Engineer: The target is a MORN repeat variant from Bergeyella zoohelcum, possibly just one domain of it. The site is a face of beta strands with neighbouring loops, and the design is a helical minibinder of 74 residues.

Target sequence: MIPAVDKKFEKFDVEDFYNNIKNDFYVKKLNNKIIIAFLHNSEYIITEYDSEFFFKIDKAFHSNGYLKLKYLSFNNGSPIGKIYFFDESGKLIKEEDTDIGYDFGPMEVLRYCKKNGISLPKGYQEYGFHTRVLKLEREGKKVWKIFYPIKSDLMKEIVLDGKTGKELEIKFKPIKNS

Starting binder sequence: MSEIKKKMAKFSKGIMKKYPEYGTLANIAEFYAENVEDVSDTEAYFNYNKLYFEAVMVVGAKNTKELIKEVEAQ

Backbone model:
């Protein structure tokens, strides 16, 4: 199942945030979920991971604690579905459909990765090289870029046509080691 | 290029320059830098915050904030 993101207004518990922040981060673990939050440029940035899903919920809140925006994304990648935007009074002011032009959509990308033995992150992943999935628009063309390790010292980069899923480009990149 | 994309580009290039010995972080920063112009501003905003989180995990909050201040002062 995909985590749910709706267009309902939310408030961030700013008091709880400041009471529990450690080393600039708020981290809350509850069963399968990890919520990571921090303050950046006077906005509260929250990411909600679930160990059972390939997708996370991204949220930003205005400095007054009112929701600014929310959407789903790959745990290590681009938004999927709709982004919902809210003003400082809590009014929904914009919806952006991130999947426009991607007839080969997020579920097709999941199936592609499974078929090709590409490990997609579920839930929160510790620091390291993990598969990254991006939506890109290059010269008017919408594509997916998948970047993932195939060896301890080698990464693979695949570009897929956003409409058809056709492999447009494959590159191999060495991993810089210290 | 939008302001958030400029910030992302400066930060990612700063990581590669100042912390090249952290290969994983440097490669992540390079990936973001290579693609920053081709993503939406909203995604660049969250990619910047994700890279910030990853940098803090590797080099610490003090060093990360100092680097951001340095690259943005240019």

Analyst: The binder meets that site mainly through its second and third helices, and this sequence is the first working design. Every structure and outcome here is computed, with none measured in an assay.

Engineer: The first mutant has tyrosine in place of Phe53, which rests against target Phe25 and Ile36 from the third helix. Is it a better binder than the working design?

Analyst: No, they are predicted to be on par. Tyrosine keeps both contacts, reaches target Phe38 and hydrogen bonds to Tyr124. The bond may only repay the cost of taking the hydroxyl out of water. Phenylalanine stays.

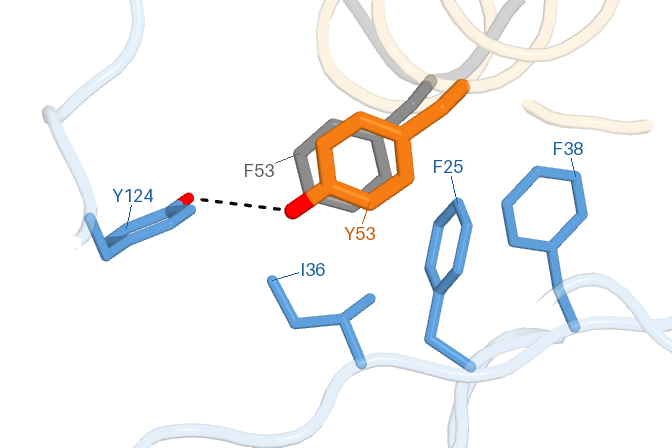
Tyrosine (orange) in place of Phe53 (gray), with target Phe25, Ile36, Phe38 and Tyr124 in blue. The close-ups each come from a single predicted structure, whose polar contacts are dashed; the description keeps to bonds found in a majority of the models.

Engineer: Next come leucine in place of Glu21, in a loop, and isoleucine in place of Asp38, in the second helix. Glu21's backbone bonds to target Ser178. Asp38 touches target Leu136 and Arg138 and shares a backbone hydrogen bond with Glu137. Briefly, the effect on binding?

Analyst: The pair is predicted to impair it, so neither is kept. Leu21 only grazes target Asn177, and Ile38 retains just target Leu136. Losing the backbone bonds may be the cost, but neither replacement can be blamed alone.

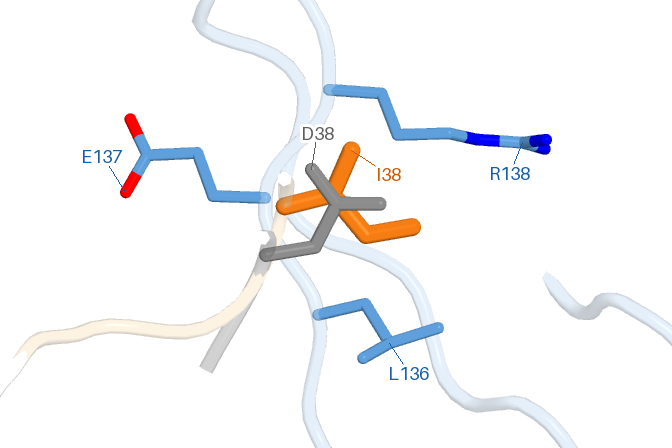
Isoleucine in place of Asp38, with target Leu136, Glu137 and Arg138.

Engineer: Binder Glu43, in the third helix, hydrogen bonds to target Ser78 and touches Pro79. Is a mutant with methionine in place of Glu43 going to bind worse?

Analyst: No, about equally in the prediction. Methionine loses the bond but touches both residues and target Lys135, so added packing may offset the loss. Glutamate remains.

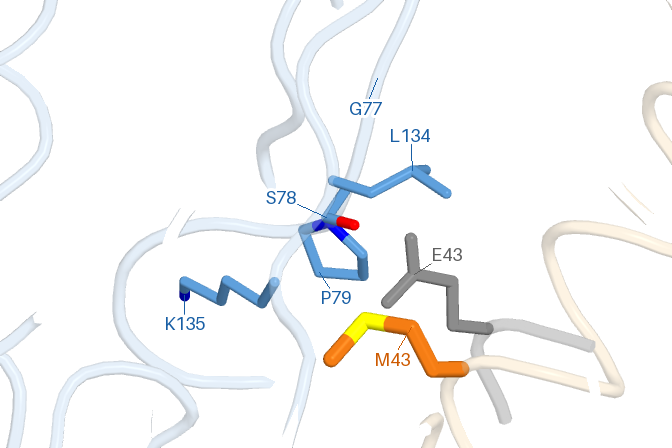
Methionine in place of binder Glu43, with target Ser78, Pro79 and Lys135.

Engineer: Take threonine in place of Glu21, the loop residue whose backbone bonds to target Ser178. In deciding what to keep, should we expect worse binding?

Analyst: No, expect about the same, so the working design stands. Threonine merely brushes target Ser178, and binder Phe31 and Asn35 lose their packing against target Lys145. The loop's bond seems dispensable. That casts suspicion on isoleucine in the earlier pair, although leucine's own effect is unknown.

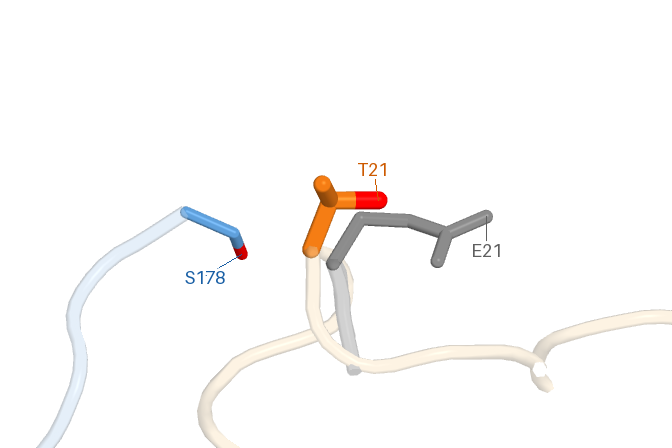
Threonine in place of Glu21, with target Ser178.

Engineer: Does valine in place of Phe53, the ring against target Phe25 and Ile36, make a better binder?

Analyst: No, the two are modelled as level. Valine touches target Phe25 and Phe38, suggesting that this patch does not need a ring from the binder. The working design is unchanged.

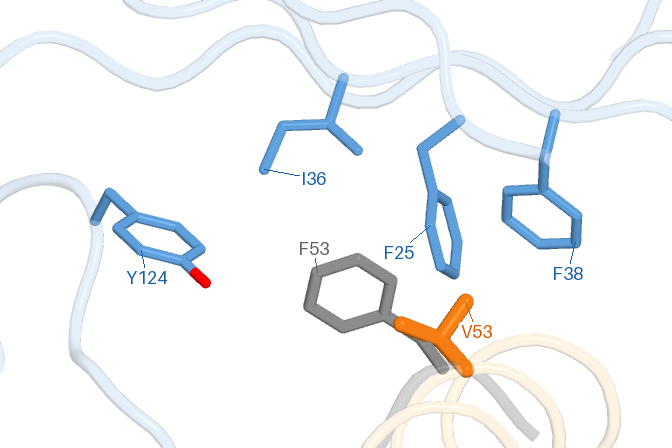
Valine in place of Phe53, with target Phe25, Ile36, Phe38 and Tyr124.

Engineer: The second helix now gets tyrosine in place of Gly23 and valine in place of Thr24. Glycine scarcely reaches target Phe129 and Lys176, while threonine lies along target Tyr127, Gly128 and Phe129. What happens to binding?

Analyst: It is predicted to improve, and both replacements enter the working design. Tyr23 spans two target loops, touching Phe129, Ile175 and Asn177. Val24 keeps threonine's contacts with a methyl where the hydroxyl was. Both plausibly bury more nonpolar surface, and the credit cannot be divided.

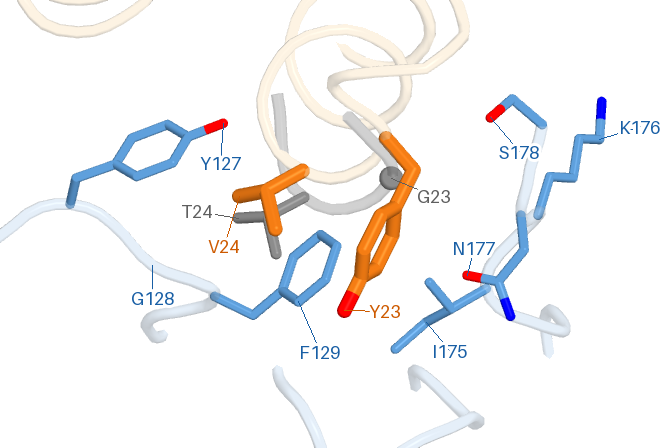
Tyrosine in place of Gly23 and valine in place of Thr24, with target Tyr127, Gly128, Phe129, Ile175 and Asn177.

Engineer: Next along that helix is aspartate in place of Leu25, which leans on target Tyr127 and bonds to it through the backbone. Is this going to bind worse?

Analyst: Yes, worse by the prediction, so leucine stays. Aspartate keeps both interactions and even adds a hydrogen bond to that tyrosine, while binder Phe46 loses target Pro79 and Ile83. The local contacts do not explain the drop, though partly burying a charge may be costly.

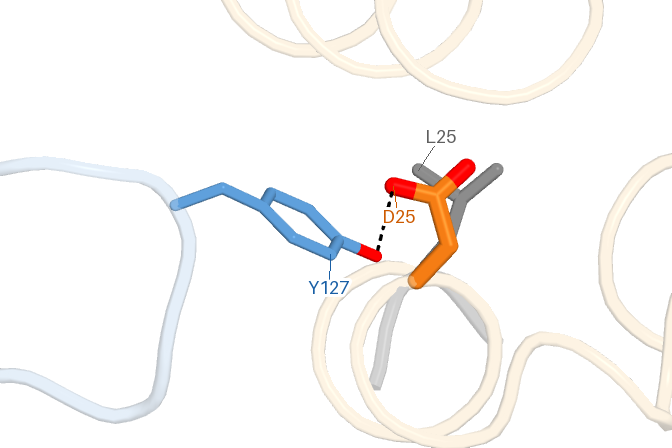
Aspartate in place of Leu25, with target Tyr127.

Engineer: Glu54, in the third helix, forms a salt bridge with target Arg132. Should a mutant with leucine in place of Glu54 bind worse than the working design?

Analyst: No, it is expected to bind better, and it becomes the working design. Leucine gives up the bridge and hardly touches target Tyr127. Elsewhere, binder Ile28 and Phe31 shift from target Arg132 to Phe129, and Phe31 also gains target Met155. The benefit may be indirect, through repacking or removal of a charge that is costly to shield from water.

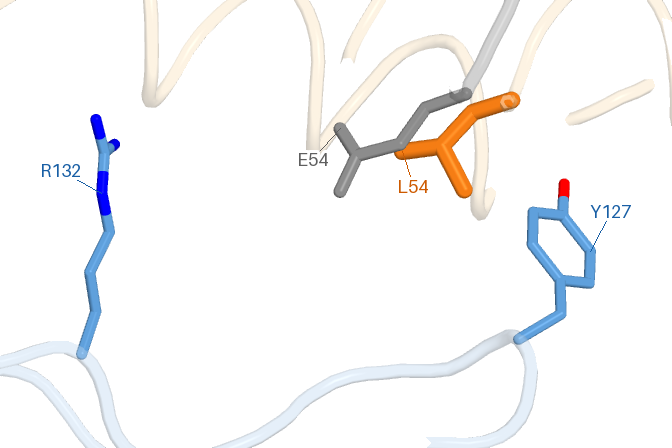
Leucine in place of Glu54, with target Tyr127 and Arg132.

Engineer: Leu25 still has its backbone bond to target Tyr127. Is the version with valine in place of Leu25 a better binder?

Analyst: No, it is predicted to be poorer and is set aside. Valine loses the bond and nearly all contact with that tyrosine, and binder Glu30 loses its salt bridge to target Lys176. Valine and aspartate both favor helices less than leucine, which could explain both results.

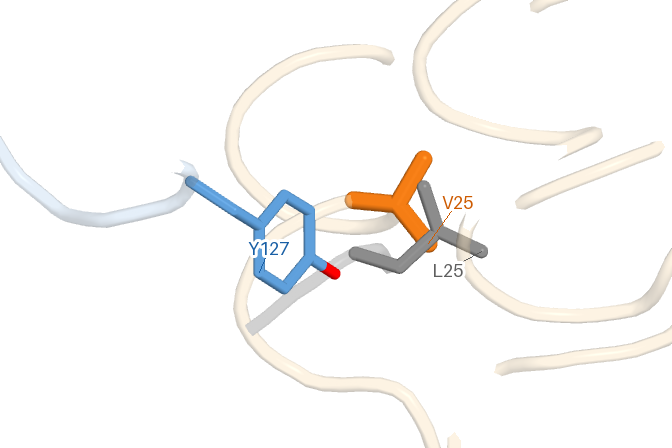
Valine in place of Leu25, with target Tyr127.

Engineer: Tyr48, in the third helix, rests on target His40. Briefly, asparagine in place of Tyr48 and binding?

Analyst: No predicted effect, so tyrosine is retained. Asparagine hydrogen bonds to the same histidine, apparently a fair exchange for the ring's packing.

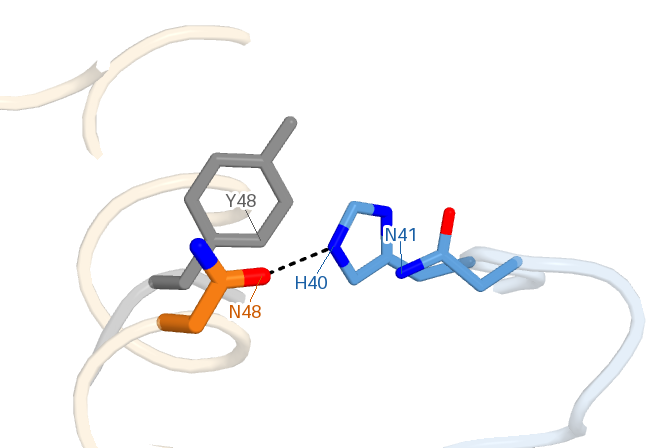
Asparagine in place of Tyr48, with target His40 and Asn41.

Engineer: Glu34, in the second helix, pairs with target Lys173. Is leucine in place of Glu34 going to weaken binding?

Analyst: Yes, computed binding is worse, and glutamate stays. Leucine only skims the lysine. Binder Asn27 and Glu30 also lose their hydrogen bond and salt bridge to target Lys176. This lysine-bearing edge probably needs polar partners.

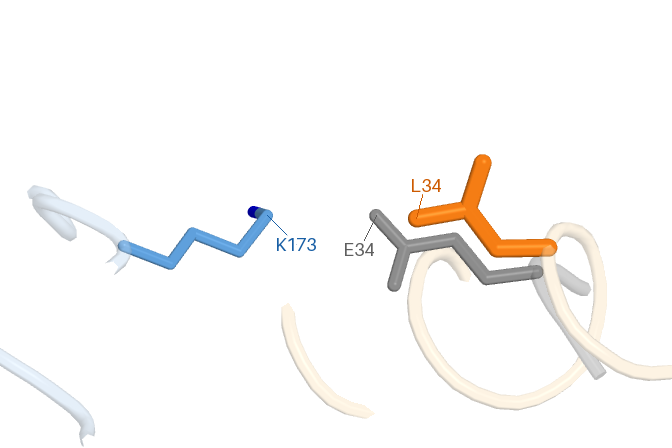
Leucine in place of Glu34, with target Lys173.

Engineer: In the same helix, Asn27 touches target Phe129, Ile175 and Lys176, and hydrogen bonds to that lysine's backbone. With valine in place of Asn27, should the mutant bind worse?

Analyst: Yes, it is predicted to fall below the working design and is dropped. Valine touches target Phe129 and Phe147, but its side chain cannot hydrogen bond, and binder Glu30 again loses its bridge. The amide likely helps hold the target's terminal loop.

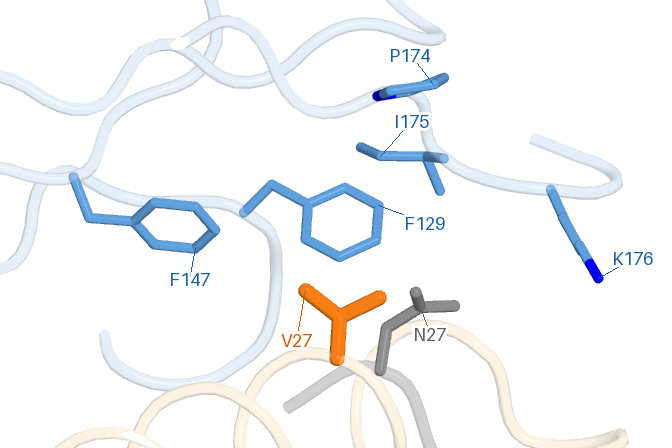
Valine in place of Asn27, with target Phe129, Phe147, Ile175 and Lys176.

Engineer: Phe46, in the third helix, contacts target Ile45, Asp58, Lys59, Leu69 and Tyr71. Does histidine in place of Phe46 give a better binder?

Analyst: Yes, it is the better binder in the prediction and is carried forward. Histidine sits against target Tyr71 and Pro79, hydrogen bonding to Tyr71 and the backbone of Gly77. This partly polar pocket seems to suit a ring whose nitrogens can bond.

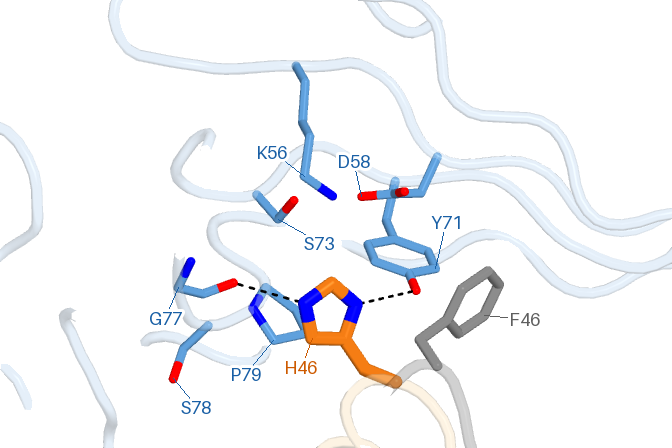
Histidine in place of Phe46, with target Asp58, Tyr71, Gly77 and Pro79.

Engineer: Phe53 now touches target Phe25, Ile36 and Phe38. What does glycine in place of Phe53 do to binding?

Analyst: It has no clear modelled effect, and is not adopted. Glycine makes only glancing contact with target Phe25 and Phe38, and binder Asn27 loses its bond to target Lys176. The contacts do not explain the tolerance, but the ring apparently contributes little.

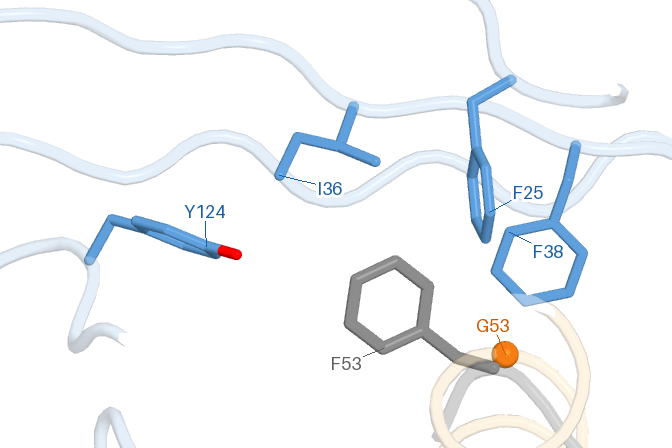
Glycine in place of Phe53, with target Phe25, Ile36, Phe38 and Tyr124.

Engineer: Another mutant has arginine in place of Tyr23 and leucine in place of Val39. Tyr23 touches target Phe129, Ile175 and Asn177, and Val39, in a loop, touches target Leu134. Is it going to bind worse?

Analyst: No, about equally as computed, so neither is kept. Arg23 retains target Ile175 and hydrogen bonds to Asn177 and the backbone of Ser152, while Leu39 moves to target Leu136. New bonds may compensate for the lost ring, though the two replacements could also mask each other.

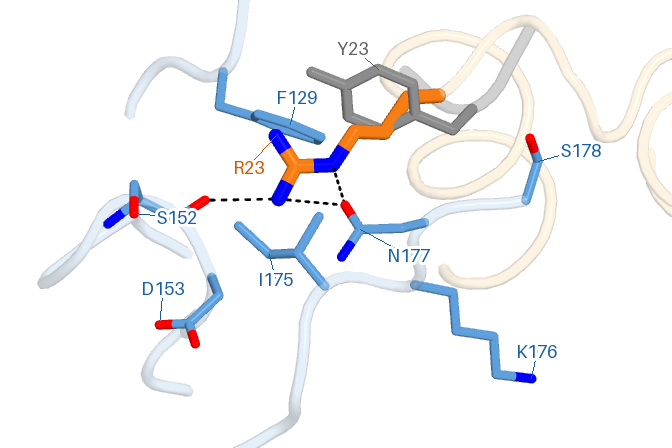
Arginine in place of Tyr23, with target Phe129, Ser152, Ile175 and Asn177.

Engineer: Consider glutamine in place of Phe31 with lysine in place of Phe53. From the second helix, Phe31 lies against target Arg132, Leu134, Lys145 and Phe147. Phe53 meets target Phe25, Ile36 and Phe38. Should this bind worse than the working design?

Analyst: Yes, it is predicted to be far worse and is discarded. No reliable bound arrangement emerges, so new contacts cannot be described. Since position 53 tolerates even glycine, losing Phe31's nonpolar packing is the likelier cause. However, lysine also brings a charge to a hydrophobic patch, and neither replacement appears alone.

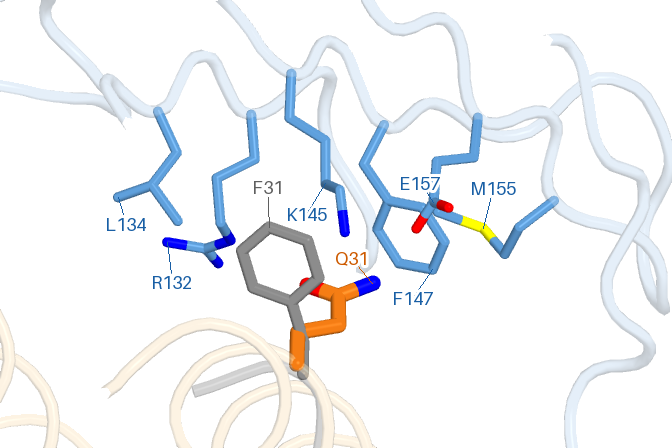
Glutamine in place of Phe31, laid onto the working design's pose, with target Arg132, Leu134, Lys145 and Phe147.

Engineer: With leucine in place of Phe53, the ring on target Phe25, Ile36 and Phe38, is the mutant a better binder?

Analyst: No, they are predicted to be on par, and phenylalanine stays. Leucine keeps all three contacts, consistent with a position that seems indifferent to size.

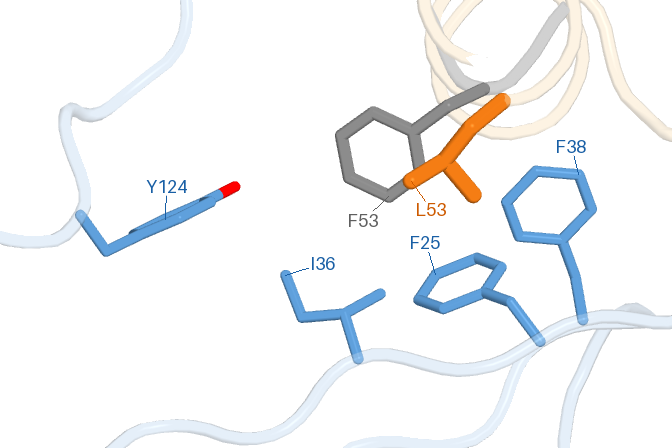
Leucine in place of Phe53, with target Phe25, Ile36, Phe38 and Tyr124.

Engineer: Which design is best overall?

Analyst: The one with tyrosine in place of Gly23, valine in place of Thr24, histidine in place of Phe46 and leucine in place of Glu54. It is predicted to bind far better than the start, with a confidently modelled interface.

Final binder sequence: MSEIKKKMAKFSKGIMKKYPEYYVLANIAEFYAENVEDVSDTEAYHNYNKLYFLAVMVVGAKNTKELIKEVEAQ

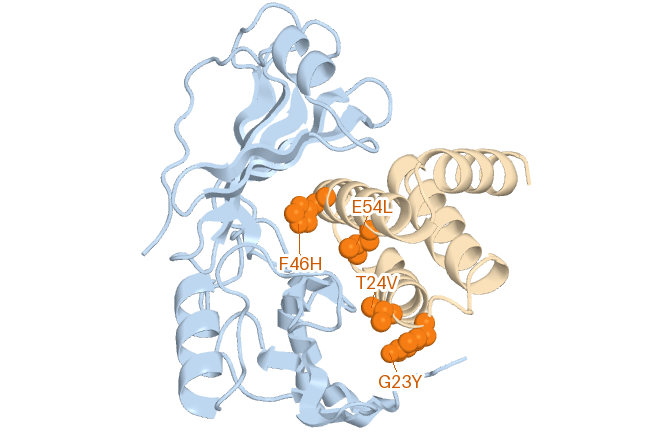
The whole final complex, with the target pale blue, the binder pale orange and side chains that differ from the start as orange spheres.

Engineer: So what does this target want from a binder?

Analyst: Along the binder's second helix, the predictions favor Tyr23 and Val24 together against the target loop carrying Phe129, and leucine at 25 beside target Tyr127. They favor an amide at 27 for target Lys176's backbone, an acid at 34 for target Lys173, and probably an aromatic ring at 31 across the strands. Binder Asp38, with its backbone bond to target Glu137, also looks worth preserving. In the third helix they favor a hydrogen-bonding ring at 46 and leucine over glutamate at 54, while positions 43, 48 and especially 53 allow some freedom.

They argue against aspartate or valine at 25, nonpolar replacements at 27 and 34, and making 31 and 53 polar together. Each salt bridge needs judging in its own setting, since exchanging glutamate for leucine helps predicted binding at 54 and harms it at 34.